The binder covers a patch where strands, helices and loops of the target meet, a mix of nonpolar side chains, exposed backbone and positive charges. The target is an actinomycete protein containing a pyridoxamine 5'-phosphate oxidase N-terminal domain, and the binder is a nanobody. All structures and outcomes here are computed predictions, and none has been measured.

Target: MTESARDALLALADEQYVLLTTARRSGDGVPTPVWVARDGDGLVVTTGAEAGKVKRIRHTPRVTLQACDRVGRPRDGAPMIVAHATVHDDEASRAALDAALSEKYGVQYAAIRAMGRLRGRRSPGSVVLRLVAEPEAPGR

Starting nanobody: DVQLQESGGGLVQAGGSLRLSCAASGSIFAFLIKGWWRQAPGKEREFVARIDMFEDIDLADSVKGRFTISIDSAENTLALQMNRLKPEDTAVYYCFAFDRREYWGQGTQVTVSS

Modelled complex:
């Protein structure tokens, strides 16, 4: 089951878009489509440091993921994957994410970065979300 | 095909608040970058706020702490919440979006009385 859960999570690295659902303090889910890439035994996502999903993850790191289209509509029959999310802002994490997104999304990722630099600025407020399969209870 | 329409502009006293919305004819999530620019009379258009598909947010220094950019997925809109408005914020505010080309709204007037 743990290997199956990990494999299900990592299979999402082949998807163009993944619907990441993070929870409000009320328990309500907030779904947003994201780009994902594999990094080791987990997935990485970039997002702004002040994004609502970051705030939600800090208080509720249990999230769900589901294959979706460009606008966040879940694919019929797509399994919902439960993951544990952590927030990282160190240089090594940013470099790993940048390499993974560049490899997977290529020109499209480069275009977004170029648009961000039109005014001669990079956003200093990006963070990396690392998503790993939820730990399971020992024994089965 | 893609049309952007701003709303929520108007006249407000200094210290007040306004919320601008930008409606898109397609899904707001289809755009890689979306944002707000403004133009005061006799001045060049200037950057106000940007949010990209990663929800990475960038704000002009002059509005940090006062303005908030967000996506309202339920309404399919890009929003700009403007608090503690100053006369210097008086301008036409333009919604901007980018996918493979740039899209601009027609603009909405914001007037902050002293």

Numbering runs sequentially along each chain, without an antibody scheme. Every replacement is in the nanobody, mostly in its binding loops (CDRs). Each mutant is built on and compared with the reference, the best design so far.

## Mutant 1

In CDR2, Asp56 lies against target Gly48 and hydrogen-bonds to target Ser123. What does p.Asp56Ile do?

The mutant ranks better and becomes the reference. Ile56 packs against target Gly48 and Ser126, and binder Asp52 gains target Ile112, although the bonds to target Arg70 disappear. A nonpolar side chain probably covers this strand surface more cheaply than a charged one, which must shed water.

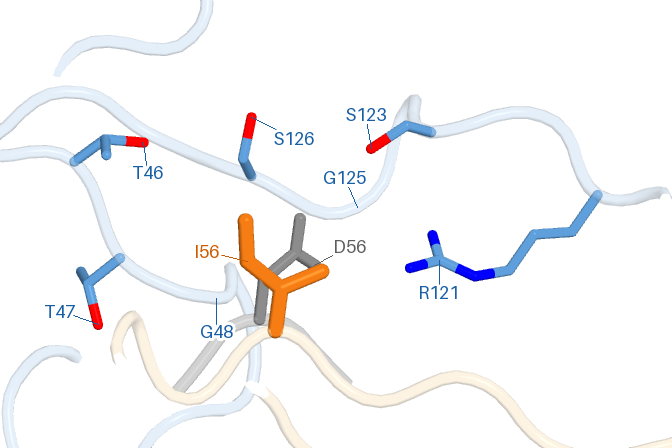
p.Asp56Ile near target Gly48, Ser123 and Ser126, with the old side chain gray, the new one orange and target residues blue. In every panel, a dashed line is a polar contact in that particular model; the text goes by what most predictions agree on, which may be fewer bonds.

## Mutant 2

Met53 in CDR2 contacts target Trp35 and Ile112, while Phe98 in CDR3 grazes target Met115. How does p.Met53Ile+p.Phe98Leu compare?

It ranks about the same, so the reference stays. Ile53 keeps only target Trp35, Leu98 still grazes target Met115, and binder Asp58 picks up target Arg119. Both replacements preserve nonpolar character, which may explain the tie.

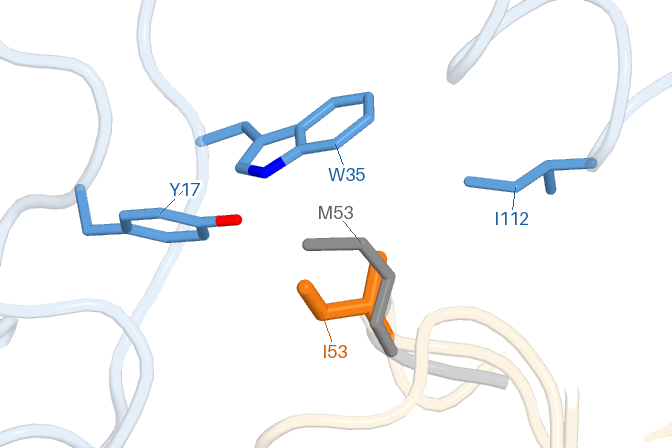
p.Met53Ile beside target Tyr17, Trp35 and Ile112.

## Mutant 3

What follows from p.Ile33Leu+p.Met53His, given that CDR1's Ile33 rests on target Met115, and Met53 on target Trp35 and Ile112?

The pair ranks worse, and no reliable binding arrangement emerges. Polar histidine may suit those nonpolar neighbors poorly, but leucine's different branching could also be responsible.

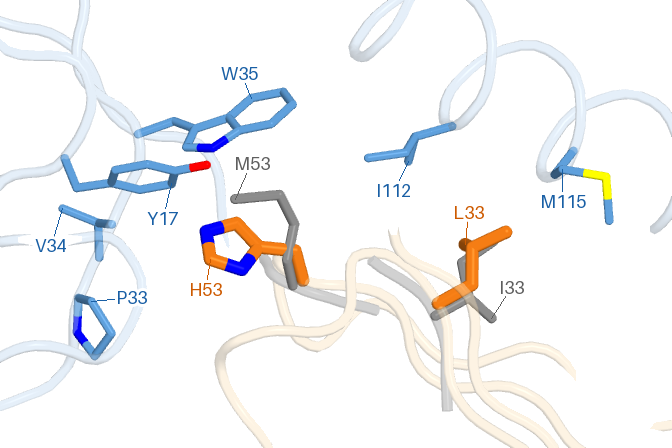
p.Ile33Leu+p.Met53His with target Trp35, Ile112 and Met115.

## Mutant 4

Ile33 still rests on target Met115. What happens when p.Ile33Val shortens it by one carbon?

The result ranks better and is carried forward. Val33 touches the same methionine, so the contacts do not explain the gain. A smaller branched residue may simply fit more easily.

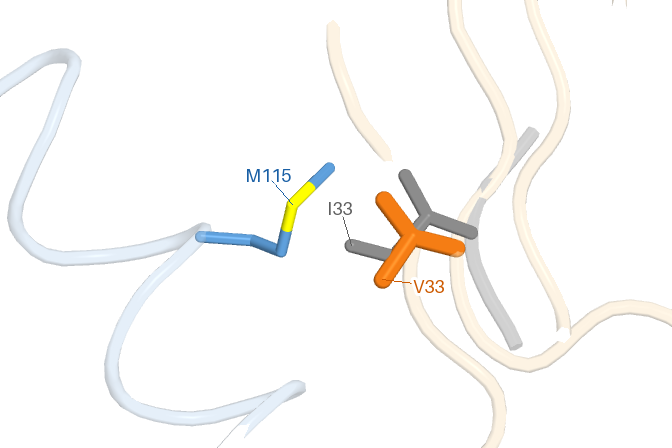
p.Ile33Val next to target Met115.

## Mutant 5

In CDR1, Leu32 contacts target Gln108 and Ile112. In CDR2, Arg50 meets target Gly116 and Arg119, Ile56 covers target Thr47, Gly48 and Ser126, and Asp58 brushes target Arg119. Where does p.Leu32Ile+p.Arg50Gln+p.Ile56Tyr+p.Asp58Ser land?

It ranks level with the reference and is not kept. Gln50 hydrogen-bonds to target Arg119, Tyr56 does so to target Thr46, and Ser58 skims target Ser123. However, Ile32 loses target Gln108, and binder Asp52, Phe96 and Phe98 lose their hold on the target helix. Gains and losses plausibly cancel.

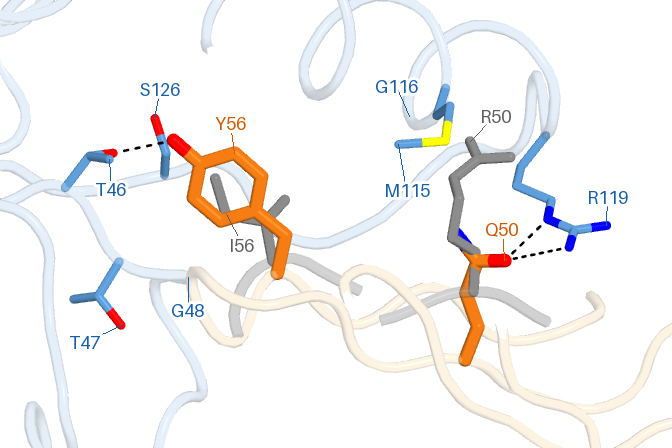
p.Arg50Gln+p.Ile56Tyr among target Thr46, Gly48, Gly116 and Arg119.

## Mutant 6

Phe29 in CDR1 leans on target Val71, and Arg50 on target Gly116 and Arg119. What is the effect of p.Phe29Tyr+p.Arg50Lys?

This mutant ranks worse. Tyr29 retains target Val71, but Lys50 only skims target Met115 and Gly116. Lysine may not reproduce the packing of arginine's broad, flat tip, though the tyrosine is not tested separately.

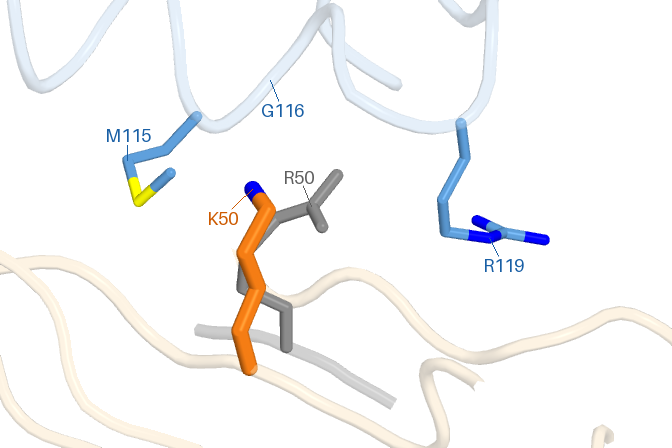
p.Arg50Lys near target Met115, Gly116 and Arg119.

## Mutant 7

Val33 contacts target Met115, while CDR2's Glu55 touches target Ala51 and forms a salt bridge with target Lys53. How does p.Val33Ile+p.Glu55Asp fare?

It ranks worse than the reference. Ile33 keeps its contact and Asp55 keeps the salt bridge, but Asp55 misses target Ala51 and binder Phe98 loses target Ala111. Restoring isoleucine undoes an earlier gain, so the shorter acid need not be the cause.

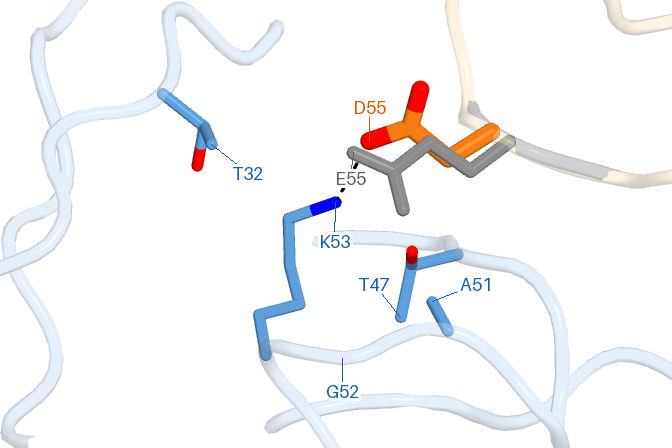
p.Glu55Asp beside target Ala51 and Lys53.

## Mutant 8

Phe54 in CDR2 sits among target Trp35, Thr46, Leu101, Tyr109 and Ile112, and its backbone hydrogen-bonds to target Thr47 and Gly48. What comes of p.Phe54Asp?

The design ranks far worse, and the complex cannot be modelled with confidence. Aspartate probably leaves this largely nonpolar pocket unfilled while bringing in a charge with no partner.

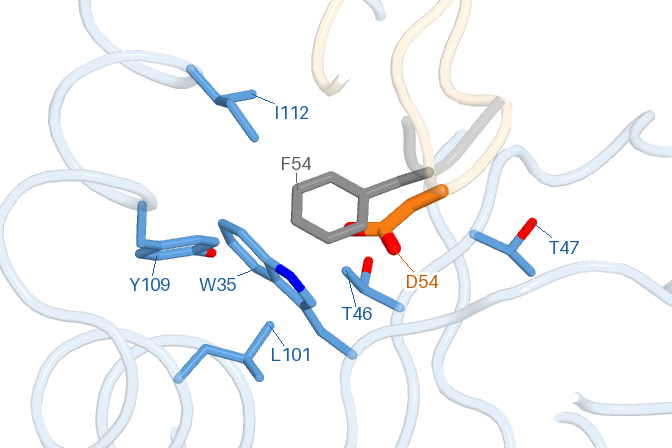
p.Phe54Asp amid target Trp35, Thr46, Leu101, Tyr109 and Ile112.

## Mutant 9

With Phe54 in that pocket and Ile56 on target Thr47, Gly48 and Ser126, what does p.Phe54Pro+p.Ile56Val do?

Together they rank worse. Pro54 packs only against target Thr46 and Ile112, keeping the bond to target Thr47 but not to target Gly48, and Val56 touches just Gly48. Several binder contacts with the target helix also vanish. Both smaller side chains likely leave surface uncovered.

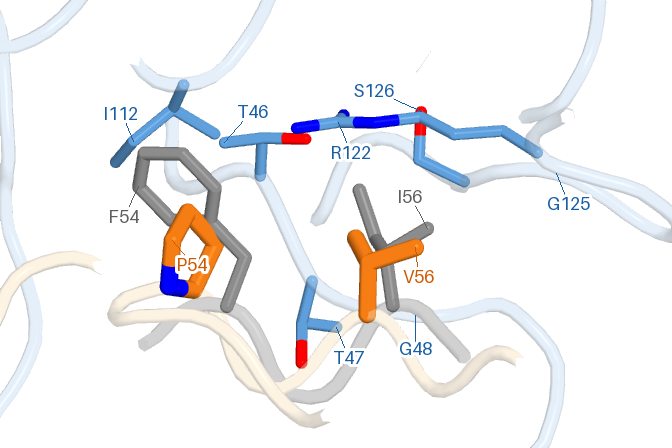
p.Phe54Pro+p.Ile56Val with target Thr46, Gly48, Ile112 and Ser126.

## Mutant 10

Phe29 lies on target Val71, and Met53 against target Trp35 and Ile112. How does p.Phe29Ala+p.Met53Ile turn out?

It ranks better and takes over as the reference. Ala29 makes no lasting contact, Ile53 keeps both of methionine's partners, and binder Ile56 loses target Gly48. The contacts offer no clear explanation, and neither replacement can be credited alone, but the ring at binder position 29 appears dispensable.

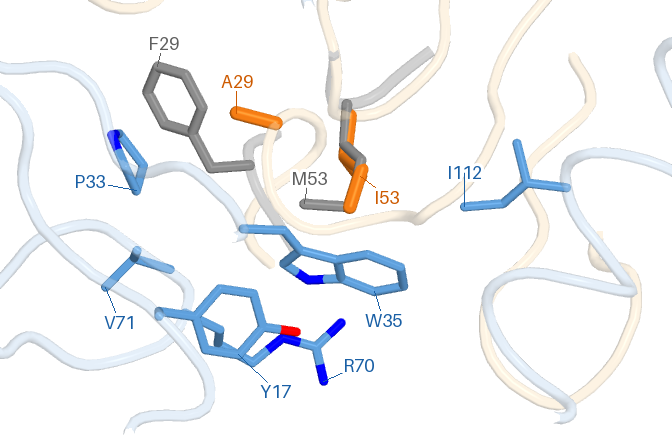
p.Phe29Ala+p.Met53Ile near target Trp35, Val71 and Ile112.

## Mutant 11

Leu32 now contacts target Trp35, Gln108 and Ile112, and Ile56 contacts target Thr47 and Ser126. What about p.Leu32Glu+p.Ile56Phe?

This combination ranks far worse. Glu32 hydrogen-bonds to target Gln108, and Phe56 adds target Gly48 and Ser123, yet binder Val33 and Ile53 lose target Ile112, and binder Phe98 loses target Ala111. A charge beside nonpolar residues, a bulky ring or both may disturb the fit against the helix.

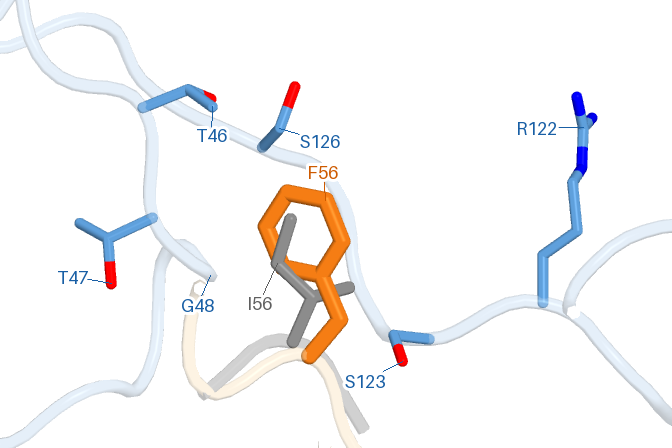
p.Ile56Phe over target Thr47, Gly48, Ser123 and Ser126.

## Mutant 12

Phe31 in CDR1 brushes target Arg70, and Asp58 forms a salt bridge with target Arg119. Arg100 and Glu102 in CDR3 have no steady partners. How does p.Phe31Met+p.Asp58Gly+p.Arg100Lys+p.Glu102Ile compare?

The mutant ranks better, and all four replacements are kept. Met31 still brushes target Arg70, while Gly58 and Lys100 make no stable contact. Ile102 reaches target Met115, and binder Arg50 gains packing on target Gly116. Extra coverage of the helix may outweigh the lost salt bridge, though no replacement is isolated.

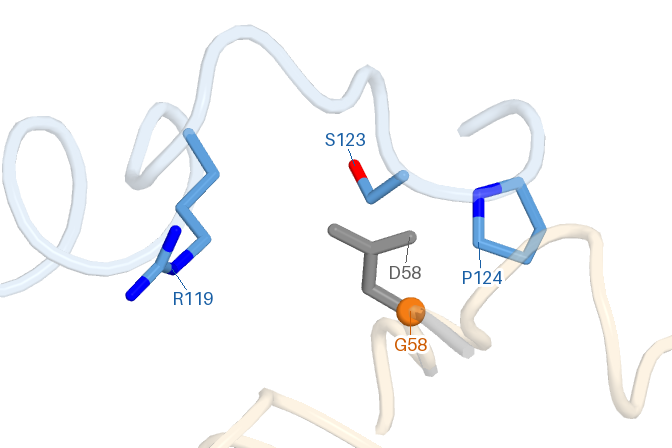
p.Asp58Gly near target Arg119, Ser123 and Pro124.

## Mutant 13

Phe98 now packs against target Ala111 and Met115. What does p.Phe98Leu do on its own?

It ranks better and becomes the reference. Leu98 keeps only target Ala111, so added contact cannot be the reason; a smaller side chain may settle more comfortably on the helix. The same replacement was part of a tie in mutant 2, suggesting that context matters.

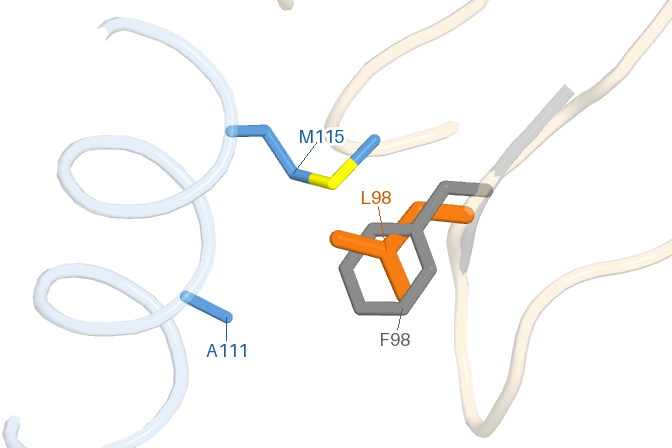
p.Phe98Leu beside target Ala111 and Met115.

## Mutant 14

Phe54 still occupies the pocket lined by target Trp35, Thr46, Leu101, Tyr109 and Ile112. How does p.Phe54Met fare?

Methionine ranks worse. It misses target Trp35 and Leu101 and loses the backbone bond to target Gly48, while binder Ile53 and Leu98 lose their helix contacts. A flexible chain, though nonpolar, apparently fills this space less well than a flat ring.

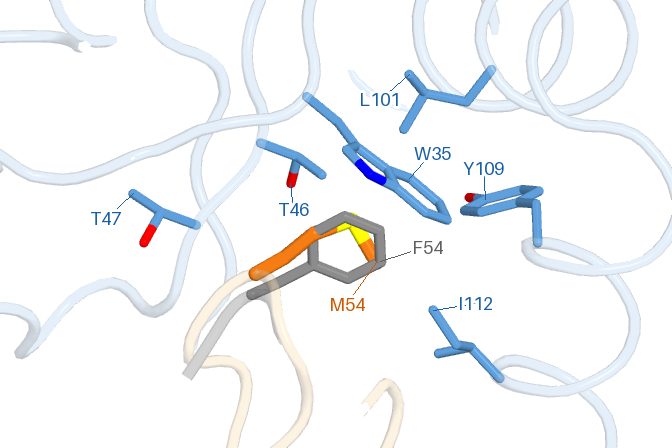
p.Phe54Met among target Trp35, Leu101, Tyr109 and Ile112.

## Mutant 15

Ile56 rests on target Thr47 and Ser126, and CDR3's Phe96 on target Met115. What results from p.Ile56Phe+p.Phe96Ser?

The pair ranks far worse, with no trustworthy model of the complex. Serine removes a nonpolar partner for target Met115, and Phe56 may crowd the strands. Both mutants carrying Phe56 fall sharply, but each has another replacement.

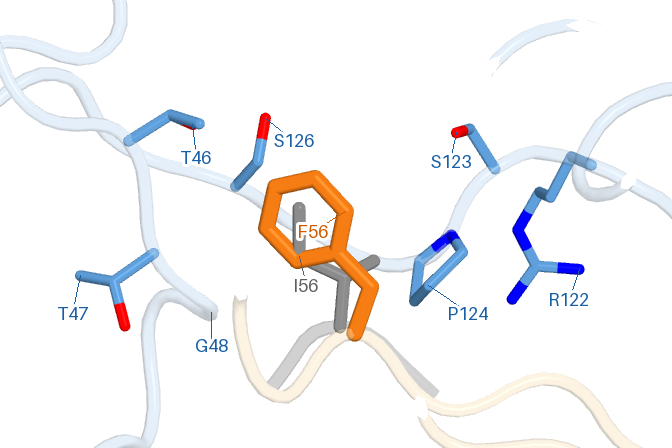
p.Ile56Phe near target Thr47, Gly48 and Ser126.

## Mutant 16

What happens when p.Phe54Val replaces the ring that spans the target pocket from Trp35 to Tyr109?

The design ranks far worse. Val54 packs only against target Trp35 and Thr46 and loses the bond to target Gly48. Binder Leu32, Ile53 and Leu98 also lose helix contacts. Valine is probably too short to reach across and steady its neighbors.

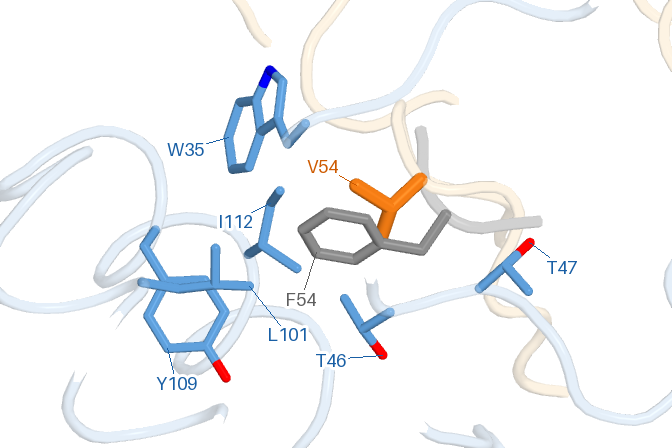
p.Phe54Val amid target Trp35, Thr46, Leu101 and Tyr109.

## Mutant 17

Phe54 sits in its pocket and Phe96 on target Met115. Where does p.Phe54Leu+p.Phe96His rank?

It ranks far worse than the reference. Leu54 contacts target Trp35, Thr46 and Ile112 but misses Leu101 and Tyr109, and His96 hardly reaches target Met115. The backbone bond to target Gly48 passes to binder Glu55. Thinner nonpolar packing at either site could account for the drop.

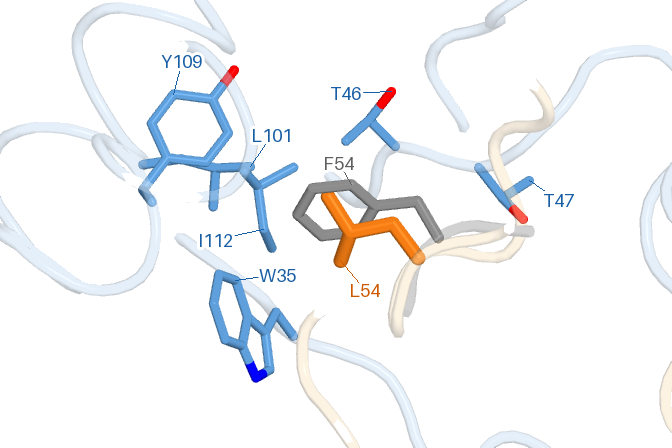
p.Phe54Leu with target Trp35, Thr46, Leu101, Tyr109 and Ile112.

## Mutant 18

Val33 contacts target Ile112 and Met115, and Arg50 hydrogen-bonds to the backbone of target Met115 and Gly116. Asp52 in CDR2 touches target Ile112, and Phe54 fills the pocket. What does p.Val33Thr+p.Arg50Phe+p.Asp52Trp+p.Phe54Tyr do?

It ranks far worse, and the nanobody shifts on the target. Tyr54 leaves the pocket for target Pro33, while Trp52 packs against target Thr46 and Ile112. Phe50 covers the helix without arginine's hydrogen bonds, and Thr33 only skims it. Added bulk may force the move, but no single replacement can be blamed.

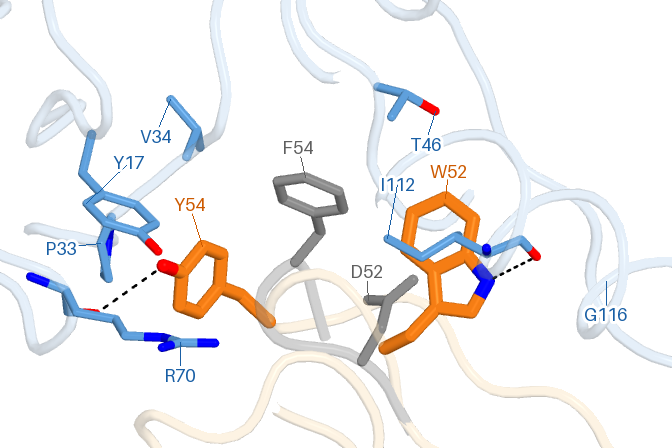
p.Asp52Trp+p.Phe54Tyr near target Pro33, Thr46 and Ile112, with the old binder laid onto the new pose.

## What the predictions favor

The best design is mutant 13, which ranks far better than the start and has a confidently predicted interface.

Final nanobody: DVQLQESGGGLVQAGGSLRLSCAASGSIAAMLVKGWWRQAPGKEREFVARIDIFEIIGLADSVKGRFTISIDSAENTLALQMNRLKPEDTAVYYCFALDKRIYWGQGTQVTVSS

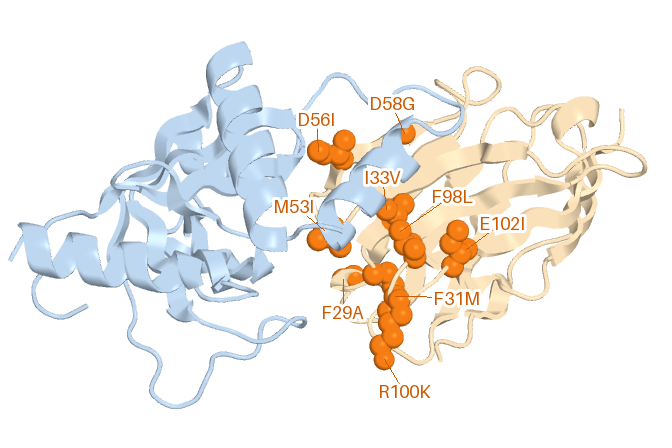
The whole final complex, with the target pale blue, the binder pale orange and side chains that differ from the start as orange spheres.

Above all, the predictions favor phenylalanine at binder position 54, filling the pocket of target Trp35, Thr46, Leu101, Tyr109 and Ile112 while its backbone bonds to target Thr47 and Gly48. Every mutant that changes it ranks worse. On the neighboring strands, binder position 56 does better with isoleucine than aspartate.

Along the target helix, Ala111, Ile112 and Met115 suit nonpolar partners: binder Leu32, Val33, Ile53, Phe96 and Leu98, with the smaller option preferred at 33 and 98. Around this core, binder Arg50 hydrogen-bonds to the helix backbone, and binder Glu55 and Asp99 pair with target Lys53 and Arg70, though their individual worth is untested.

The clearest thing to avoid is a charged, short or flexible side chain in the pocket. Polar replacements at binder positions 32, 53 and 96, and phenylalanine at 56, are also suspect, although they appear only in combinations. Extra contacts are no guarantee of stronger predicted binding, particularly when they come at the cost of packing on the helix.